User: The target is a DUF3862 domain-containing protein from Betaproteobacteria, possibly just one domain of it: MSFRSAVLACSALWLAACGSPLSMENYNKLKVGQSFDEVKQVIGEPARCDETLGVRSCQWGDEQRGISVNFVGGQVLLLSAKNLK

The starting binder is an antibody Fv: VH: QVQLQQSGPRLVRPSQTLSLTCAISGDSLSNGVEIVSWIRQSPSRGLEWLGRTILSSMVFNDYAVSVKSRITVNPDTSRNQFTLQLNSVTPEDTALYYCARERVIFTKLSPGNLAYWGQGTLVTVSS VL: QSALTQPASVSGSPGQSITISCTGTSSSDIGRDYVNWYQQHPDKAPKVLLYEVSVRPSGVSSRFSGSKSGNTASLTISGLQAEDQADYHCSSAVGPKQLVFGGGTKLTVL

Predicted structure:
């Protein structure tokens, strides 16, 4: 009985201990010309990336709440944020 | 709103350099990014993409494999113009040449979405 | 030559629906979500009808729709009208940083 409750509490503590990197404060640290690694140092790993015609489009969070970044030549070209606090 | 006006000579001799200019007017570069392609059209080959210039604080040029040894595009930010140069032309370079601008949406690029086109310039390469 | 194959011509009568295909070869896959369609009337520059397979720009009639299945994209024109008589071109990415157009399709409205 108590073993399952302890496992759930540990999982919740892991989620509670990880602050969201998707904030306006962190978004404002992002600049055109930064590398993919520099962006990841600020906001972590993207949820998904897609590439065509030399444009890499990456999304942190989702399209309703998150950060979108387009990279060309390994560098940030365009940035946007949606519904961040 | 956005308009692309092309200029340049209509007759070029073989072995010379074809040079065409595309001037962009209308909507501002509100996000600081301009993406312009050159395309040519002939009865035998249809539409043929020649290359793309991405202009921001940086410049990126990508050229079609078929012409990359002979093509250069030079942006002029002060006049919002893009100049195509195609070296060592032959009669097979005779075509209607277009410049086209991609639509840039503030939150996302849509690569290859050629939303705005110039009027076209017919260039004949012959002796 | 072109890695994208379109029928050379299609025809239809006013009010009908027609479909134009755009098929990549096994050596040249159509870009996953970046197939575009252009309409070109005689002596005019091409005009984008659809981008990203099925998205209509502002001002394009809802009679134009697009889809993709496997290595084939399709443009469908419903309620065919005389002014739809034009050339239609697809485009997609082929390999790294290469944009390719299909051979074009002449639509005749009977």
């Amino acid at each position: 009985m108590s073993f399952r409750s302890a496992v759930l509490a540990c999982s919740a503590l892991w989620l509670a201990a990880c602050g969201s990197p998707l904030s306006m404060e962190n978004y404002n640290k992002l600049k055109v010309g930064q590398s993919f690694d520099e962006v990841k140092q600020v906001i972590g790993e993207p949820a998904r990336c897609d590439e065509t015609l030399g444009v890499r489009s990456c999304q942190w969070g989702d399209e309703q709440r998150g950060i979108s970044v387009n990279f060309v030549g390994g560098q940030v070209l365009l940035l946007s944020a949606k519904n961040l606090k | 709103q956005v308009q692309l006006q092309q200029s340049g000579p209509r007759l070029v001799r073989p072995s010379q350099t074809l040079s065409l200019t595309c001037a962009i007017s209308g909507d501002s570069l509100s996000n600081g990014v301009e993406i312009v392609s050159w395309i040519r059209q002939s009865p035998s080959r249809g539409l043929e993409w020649l290359g793309r210039t991405i202009l921001s604080s940086m410049v990126f040029n990508d050229y079609a494999v078929s012409v990359k040894s002979r093509i250069t595009v030079n942006p002029d930010t002060s006049r919002n113009q893009f100049t195509l140069q195609l070296n060592s032309v032959t009669p097979e370079d005779t075509a209607l040449y277009y410049c086209a601008r991609e639509r840039v949406i503030f939150t996302k690029l849509s690569p290859g979405n050629l939303a705005y086109w110039g009027q076209g310039t017919l260039v004949t390469v012959s002796s | 030559q072109s890695a994208l194959t379109q029928p050379a011509s299609v025809s239809g009568s006013p009010g009908q629906s027609i479909t134009i295909s755009c098929t990549g070869t096994s050596s040249s896959d159509i870009g996953r979500d970046y197939v575009n369609w252009y309409q070109q009337h005689p002596d005019k520059a091409p005009k984008v009808l659809l981008y990203e397979v099925s998205v209509r720009p502002s001002g394009v009639s809802s009679r134009f729709s697009g889809s993709k299945s496997g290595n084939t994209a399709s443009l469908t024109i419903s309620g065919l009208q005389a002014e739809d008589q034009a050339d239609y071109h697809c485009s997609s990415a082929v390999g790294p940083k290469q944009l390719v157009f299909g051979g074009g399709t002449k639509l005749t409205v009977l």

Where do they meet?

Model: Mostly on the target's strands and adjoining loops. The structures and binding effects here are a model's predictions, plausible but unmeasured. HC and LC mark the binder's heavy and light chains, each numbered sequentially.

Target Leu53 lies in a loop, surrounded by HC Arg52, HC Pro111, LC Ala93 and LC Leu99. On the strands, CDR-H1 covers target Leu77 and Leu78, CDR-H2 reaches Val72 and Gln75, and CDR-H3 lies against Val55, Asn70, Leu78 and Ser80. LC Tyr34 hydrogen-bonds to target Asp50.

User: With the start as the running best, what does HC p.Gly112His do?

Model: It underperforms badly in silico. This CDR-H3 glycine only grazes target Leu53, and with histidine the model cannot place the binder reliably. The position may lack room for a side chain, or the loop may need a backbone shape that glycine adopts easily.

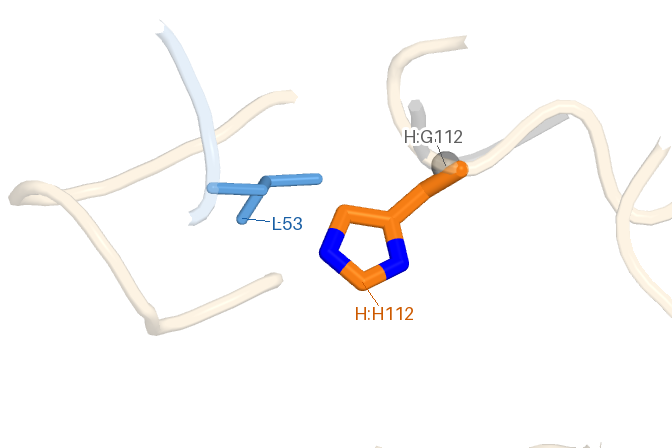
HC p.Gly112His is overlaid on the earlier pose beside target Leu53, with the old residue gray, the new one orange and the target blue. In every panel, a dashed line is a polar contact in that particular model; some don't hold up in repeat predictions, and the text doesn't count them.

User: What about HC p.Pro111Tyr?

Model: This candidate underperforms in silico by a wide margin. The CDR-H3 proline nestles against target Thr52, Leu53 and Val55, whereas tyrosine yields no dependable complex. Proline is compact and restrains the backbone, and a large aromatic residue probably sacrifices both fit and loop shape.

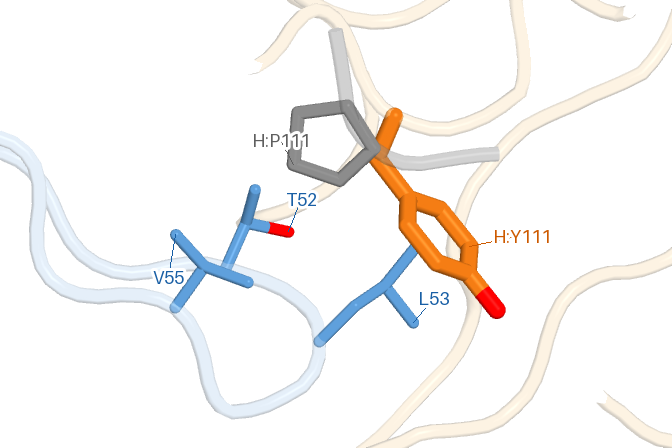
HC p.Pro111Tyr is shown with target Thr52, Leu53 and Val55.

User: And HC p.Phe106Asn together with HC p.Pro111Met?

Model: The pair underperforms in silico. In the running best, HC Phe106 in CDR-H3 brushes target Leu79 and Ser80, while the proline covers the patch around Leu53. The new contacts are uncertain. Flexible methionine may be a poor replacement for a rigid ring, but the two effects cannot be separated.

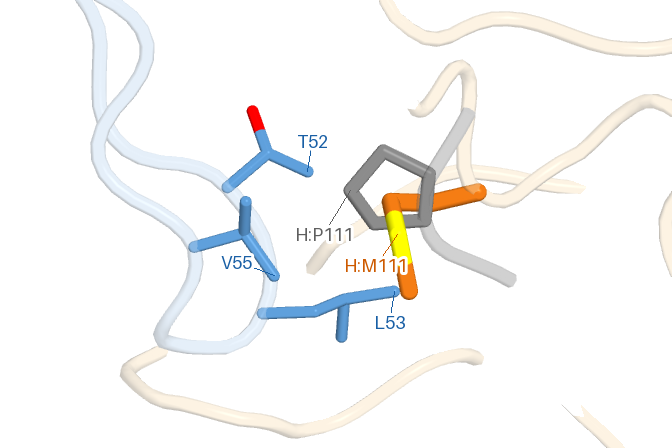
HC p.Pro111Met appears beside target Thr52, Leu53 and Val55.

User: How does LC p.Leu99Ile fare?

Model: In silico, it underperforms severely. The CDR-L3 leucine rests against target Leu53, and the isoleucine candidate has no trustworthy placement. These side chains match in size, but isoleucine branches closer to the backbone, which suggests that shape matters here beyond hydrophobicity.

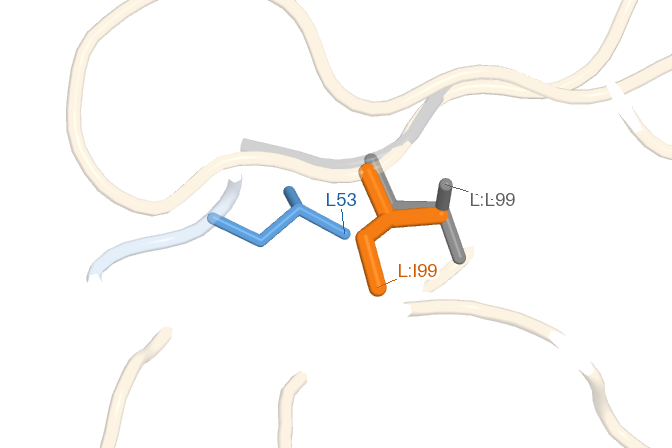
LC p.Leu99Ile is laid onto the earlier pose next to target Leu53.

User: What happens with HC p.Phe60Thr?

Model: It greatly underperforms the running best in silico. The CDR-H2 phenylalanine lies against target Val72 and Gly73; with threonine, the docking is unresolved. A flat ring can cover the backbone exposed at a glycine, and a short polar side chain probably cannot reach that far.

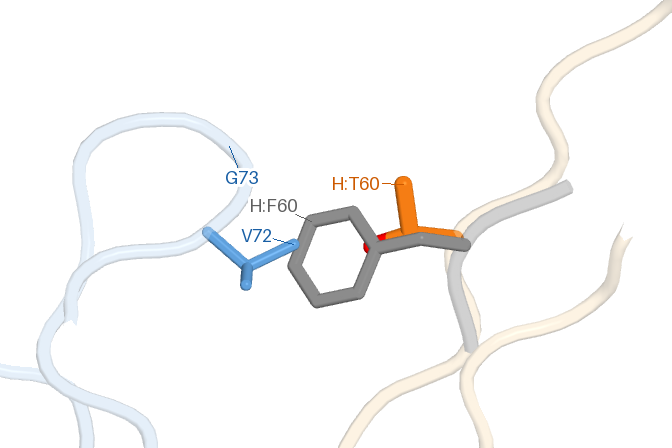
HC p.Phe60Thr is drawn with target Val72 and Gly73.

User: And HC p.Gly112Leu?

Model: The candidate underperforms heavily in silico. Glycine's light touch on target Leu53 gives way to a complex the model cannot settle. Polar histidine and nonpolar leucine fare alike, so the likely problem is bulk or backbone geometry.

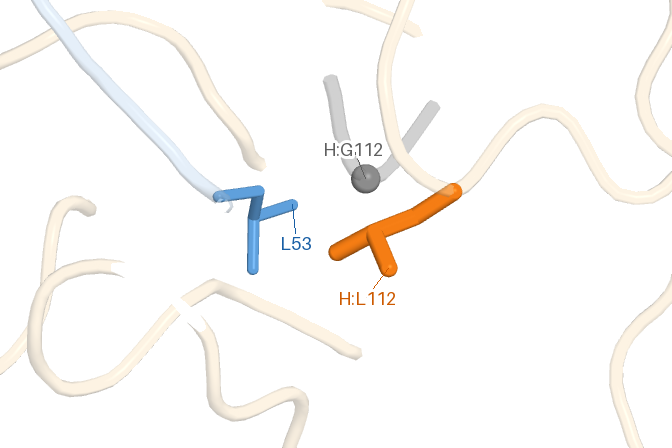
HC p.Gly112Leu is shown near target Leu53.

User: What about combining HC p.Val33Leu and HC p.Arg52Leu?

Model: Together they underperform in silico. The CDR-H1 valine contacts target Leu77 and Leu78, while the CDR-H2 arginine leans on target Leu53 and hydrogen-bonds to its backbone. No reliable arrangement emerges for the candidate. A leucine side chain cannot donate that bond, a plausible cost, though either substitution could be responsible.

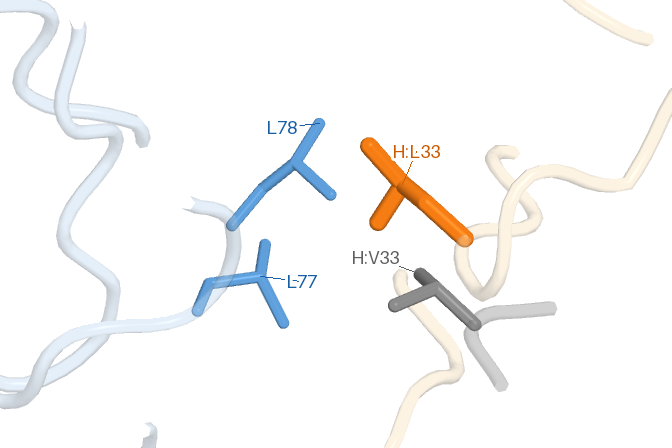
HC p.Val33Leu appears with target Leu77 and Leu78.

User: What does LC p.Lys97Thr do?

Model: It underperforms in silico, leaving the start as the running best. This CDR-L3 lysine lies against target Gly54, and threonine's contacts cannot be assigned with confidence. Lysine shows no salt bridge to the target, so its long aliphatic stem may be what counts.

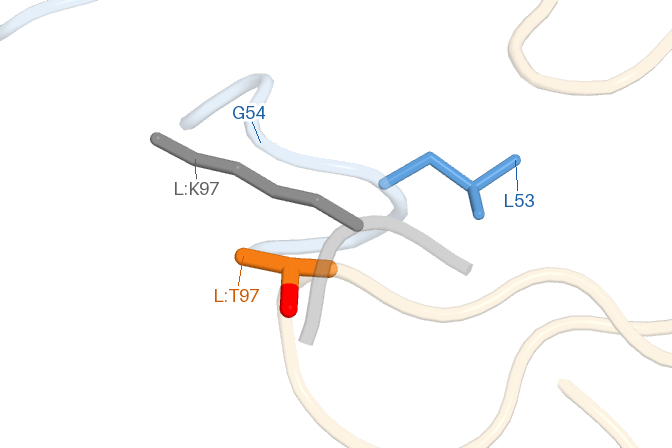
LC p.Lys97Thr is shown beside target Leu53 and Gly54.

User: How about LC p.Ala93Gly?

Model: This one outperforms the running best in silico and is carried forward. The CDR-L3 alanine presses on target Leu53, which glycine only skims. Elsewhere, HC Met58 gains contact with target Gly33 and HC Phe60 loses target Gly73. Removing the methyl group may ease crowding around target Leu53 or let the binder loop adjust, but the contacts alone do not establish why.

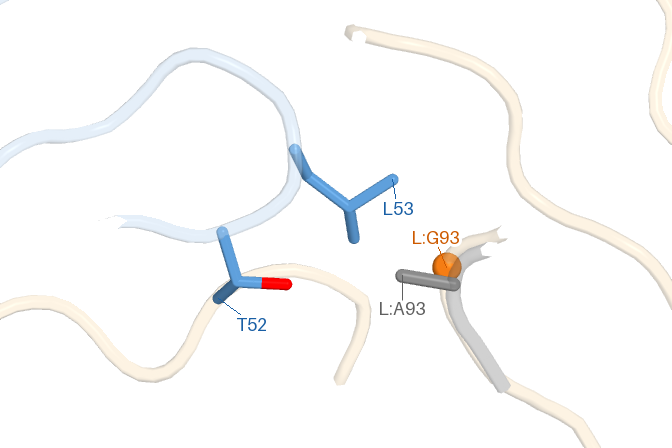
LC p.Ala93Gly is drawn with target Thr52 and Leu53.

User: On that background, what does HC p.Leu109Phe do?

Model: It underperforms in silico and is dropped. At this CDR-H3 position, both side chains meet target Val55, Asn70 and Leu78. The surroundings shift, however: the backbone hydrogen bond to target Ser80 passes from HC Thr107 to HC Phe106, HC Val104 reaches target Leu78, and HC Met58 leaves target Gly33. The larger ring may force a less favorable loop arrangement without finding new partners itself.

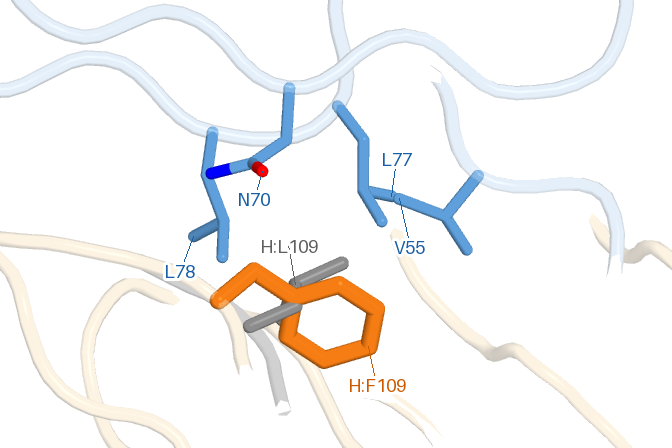
HC p.Leu109Phe appears among target Val55, Asn70, Leu77 and Leu78.

User: And LC p.Gln98Val?

Model: By a large margin, it underperforms in silico. The CDR-L3 glutamine has only glancing contact with target Leu53, yet valine leaves the binder without a convincing placement. So faint a contact does not explain the loss. Valine might distort the loop between LC Lys97 and LC Leu99, which both meet the target.

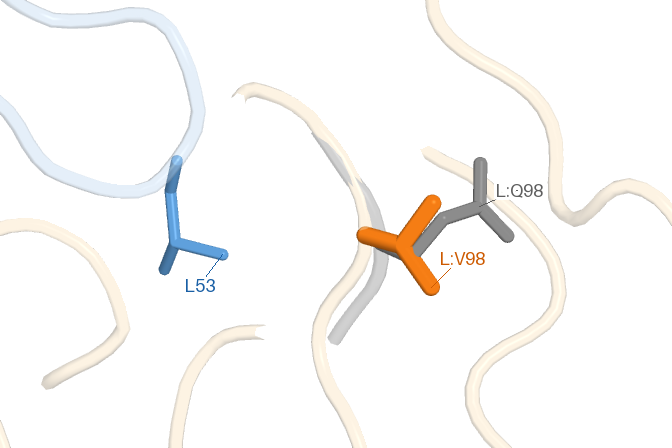
LC p.Gln98Val is shown with target Leu53.

User: What about HC p.Leu109Val with HC p.Pro111Phe?

Model: The combination underperforms sharply in silico. The original pair spans target Thr52, Leu53, Val55, Asn70 and Leu78, and where the replacements sit is unclear. Valine shortens one side chain while phenylalanine enlarges the other. Neither can be blamed alone, although the result fits the other candidates lacking this proline.

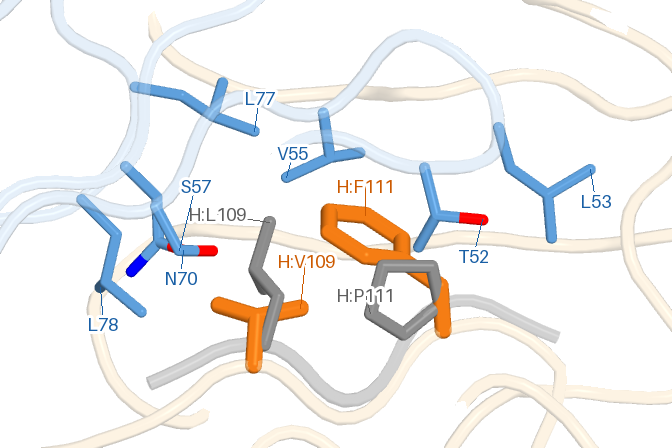
HC p.Leu109Val and HC p.Pro111Phe are overlaid on the earlier pose, near target residues including Leu53, Val55, Asn70 and Leu78.

User: How do HC p.Leu55Tyr and HC p.Thr107Gly fare together?

Model: They outperform the running best in silico, and both are kept. HC position 55, in CDR-H2, has no consistent target contact with either residue. In CDR-H3, the threonine rests on target Ser80 and hydrogen-bonds to it through its own backbone, while glycine merely brushes target Asn70, Leu78, Leu79 and Ser80.

The backbones of HC Phe106 and HC Leu109 now bond to target Ser80 and Asn70, respectively. HC Phe60 regains target Gly73, while HC Ile54 loses target Leu77 and HC Met58 loses target Gly33. Glycine may let the loop settle against the strands, but the tyrosine could also contribute indirectly.

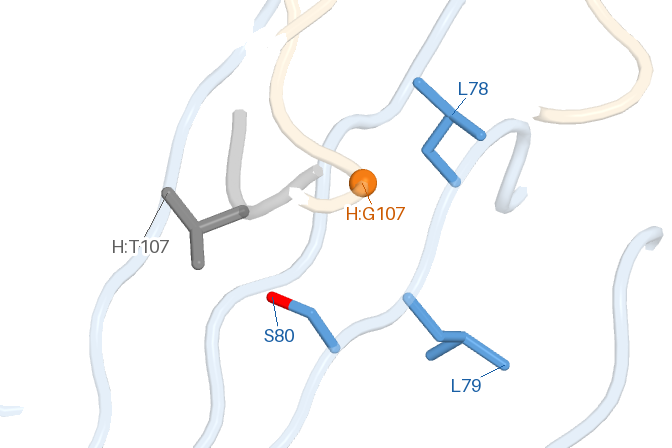
HC p.Thr107Gly is drawn with target Leu78, Leu79 and Ser80.

User: What happens with HC p.Phe106Asp?

Model: The candidate outperforms in silico and becomes the running best. Phenylalanine's link to target Ser80 is a backbone hydrogen bond, and aspartate keeps only a faint contact there, so the contacts do not account for the gain. Possibly a charged group suits this spot better than a hydrophobic ring with little target surface to cover.

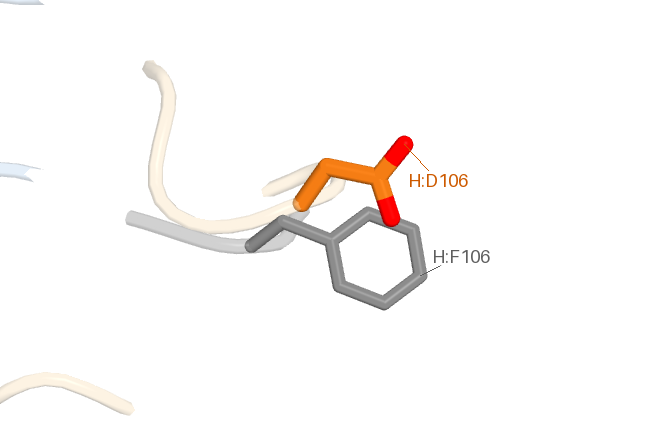
HC p.Phe106Asp is shown with no target residue close enough to draw.

User: And LC p.Leu99Val?

Model: Valine underperforms in silico, so leucine stays. Both contact target Leu53, but the shorter valine probably fits less snugly. Like isoleucine, it branches next to the backbone, which supports a preference for leucine's shape.

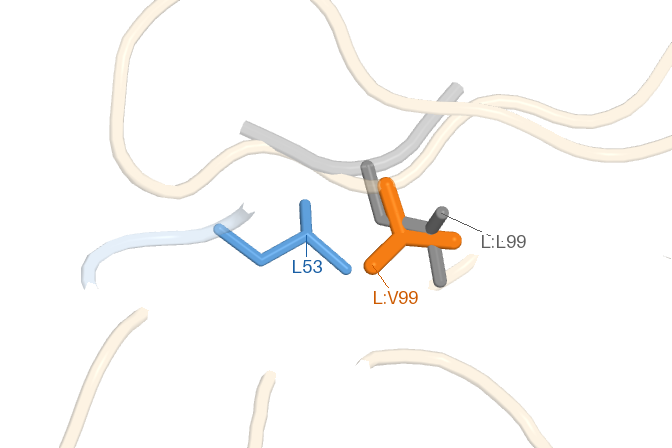
LC p.Leu99Val appears beside target Leu53.

User: Which design is best overall?

Model: The one carrying LC p.Ala93Gly, HC p.Leu55Tyr, HC p.Thr107Gly and HC p.Phe106Asp. It far outperforms the start in silico, with a confidently predicted interface.

Its sequence is: VH: QVQLQQSGPRLVRPSQTLSLTCAISGDSLSNGVEIVSWIRQSPSRGLEWLGRTIYSSMVFNDYAVSVKSRITVNPDTSRNQFTLQLNSVTPEDTALYYCARERVIDGKLSPGNLAYWGQGTLVTVSS VL: QSALTQPASVSGSPGQSITISCTGTSSSDIGRDYVNWYQQHPDKAPKVLLYEVSVRPSGVSSRFSGSKSGNTASLTISGLQAEDQADYHCSSGVGPKQLVFGGGTKLTVL

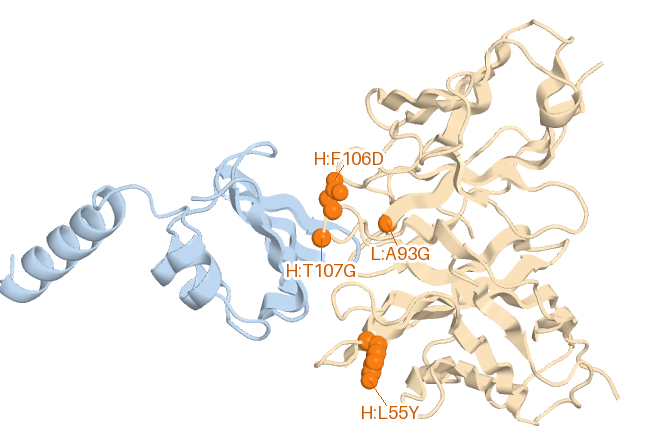
The whole final complex shows the target in pale blue, the binder in pale orange and the side chains that differ from the start as orange spheres.

User: What does this target want from a binder?

Model: The predictions favor a closely fitted pocket around target Leu53, with a compact proline at HC 111, leucine at LC 99 and arginine at HC 52 bonding to the target backbone. They prefer glycine at neighboring HC 112 and LC 93, with LC Lys97 and Gln98 retained.

Across the strands, they favor hydrophobic cover: an aromatic ring at HC 60 over target Val72 and Gly73, and leucine at HC 109 against target Val55, Asn70 and Leu78. HC Val33 on target Leu77 and Leu78 and the bond from LC Tyr34 to target Asp50 also persist, though neither is tested alone. Near target Ser80, aspartate is preferred to phenylalanine at HC 106, and glycine at HC 107 is supported only together with tyrosine at HC 55.

The predictions argue against added bulk at HC 109, 111 or 112, a small polar residue at HC 60, and side chains that branch next to the backbone at LC 97 to 99.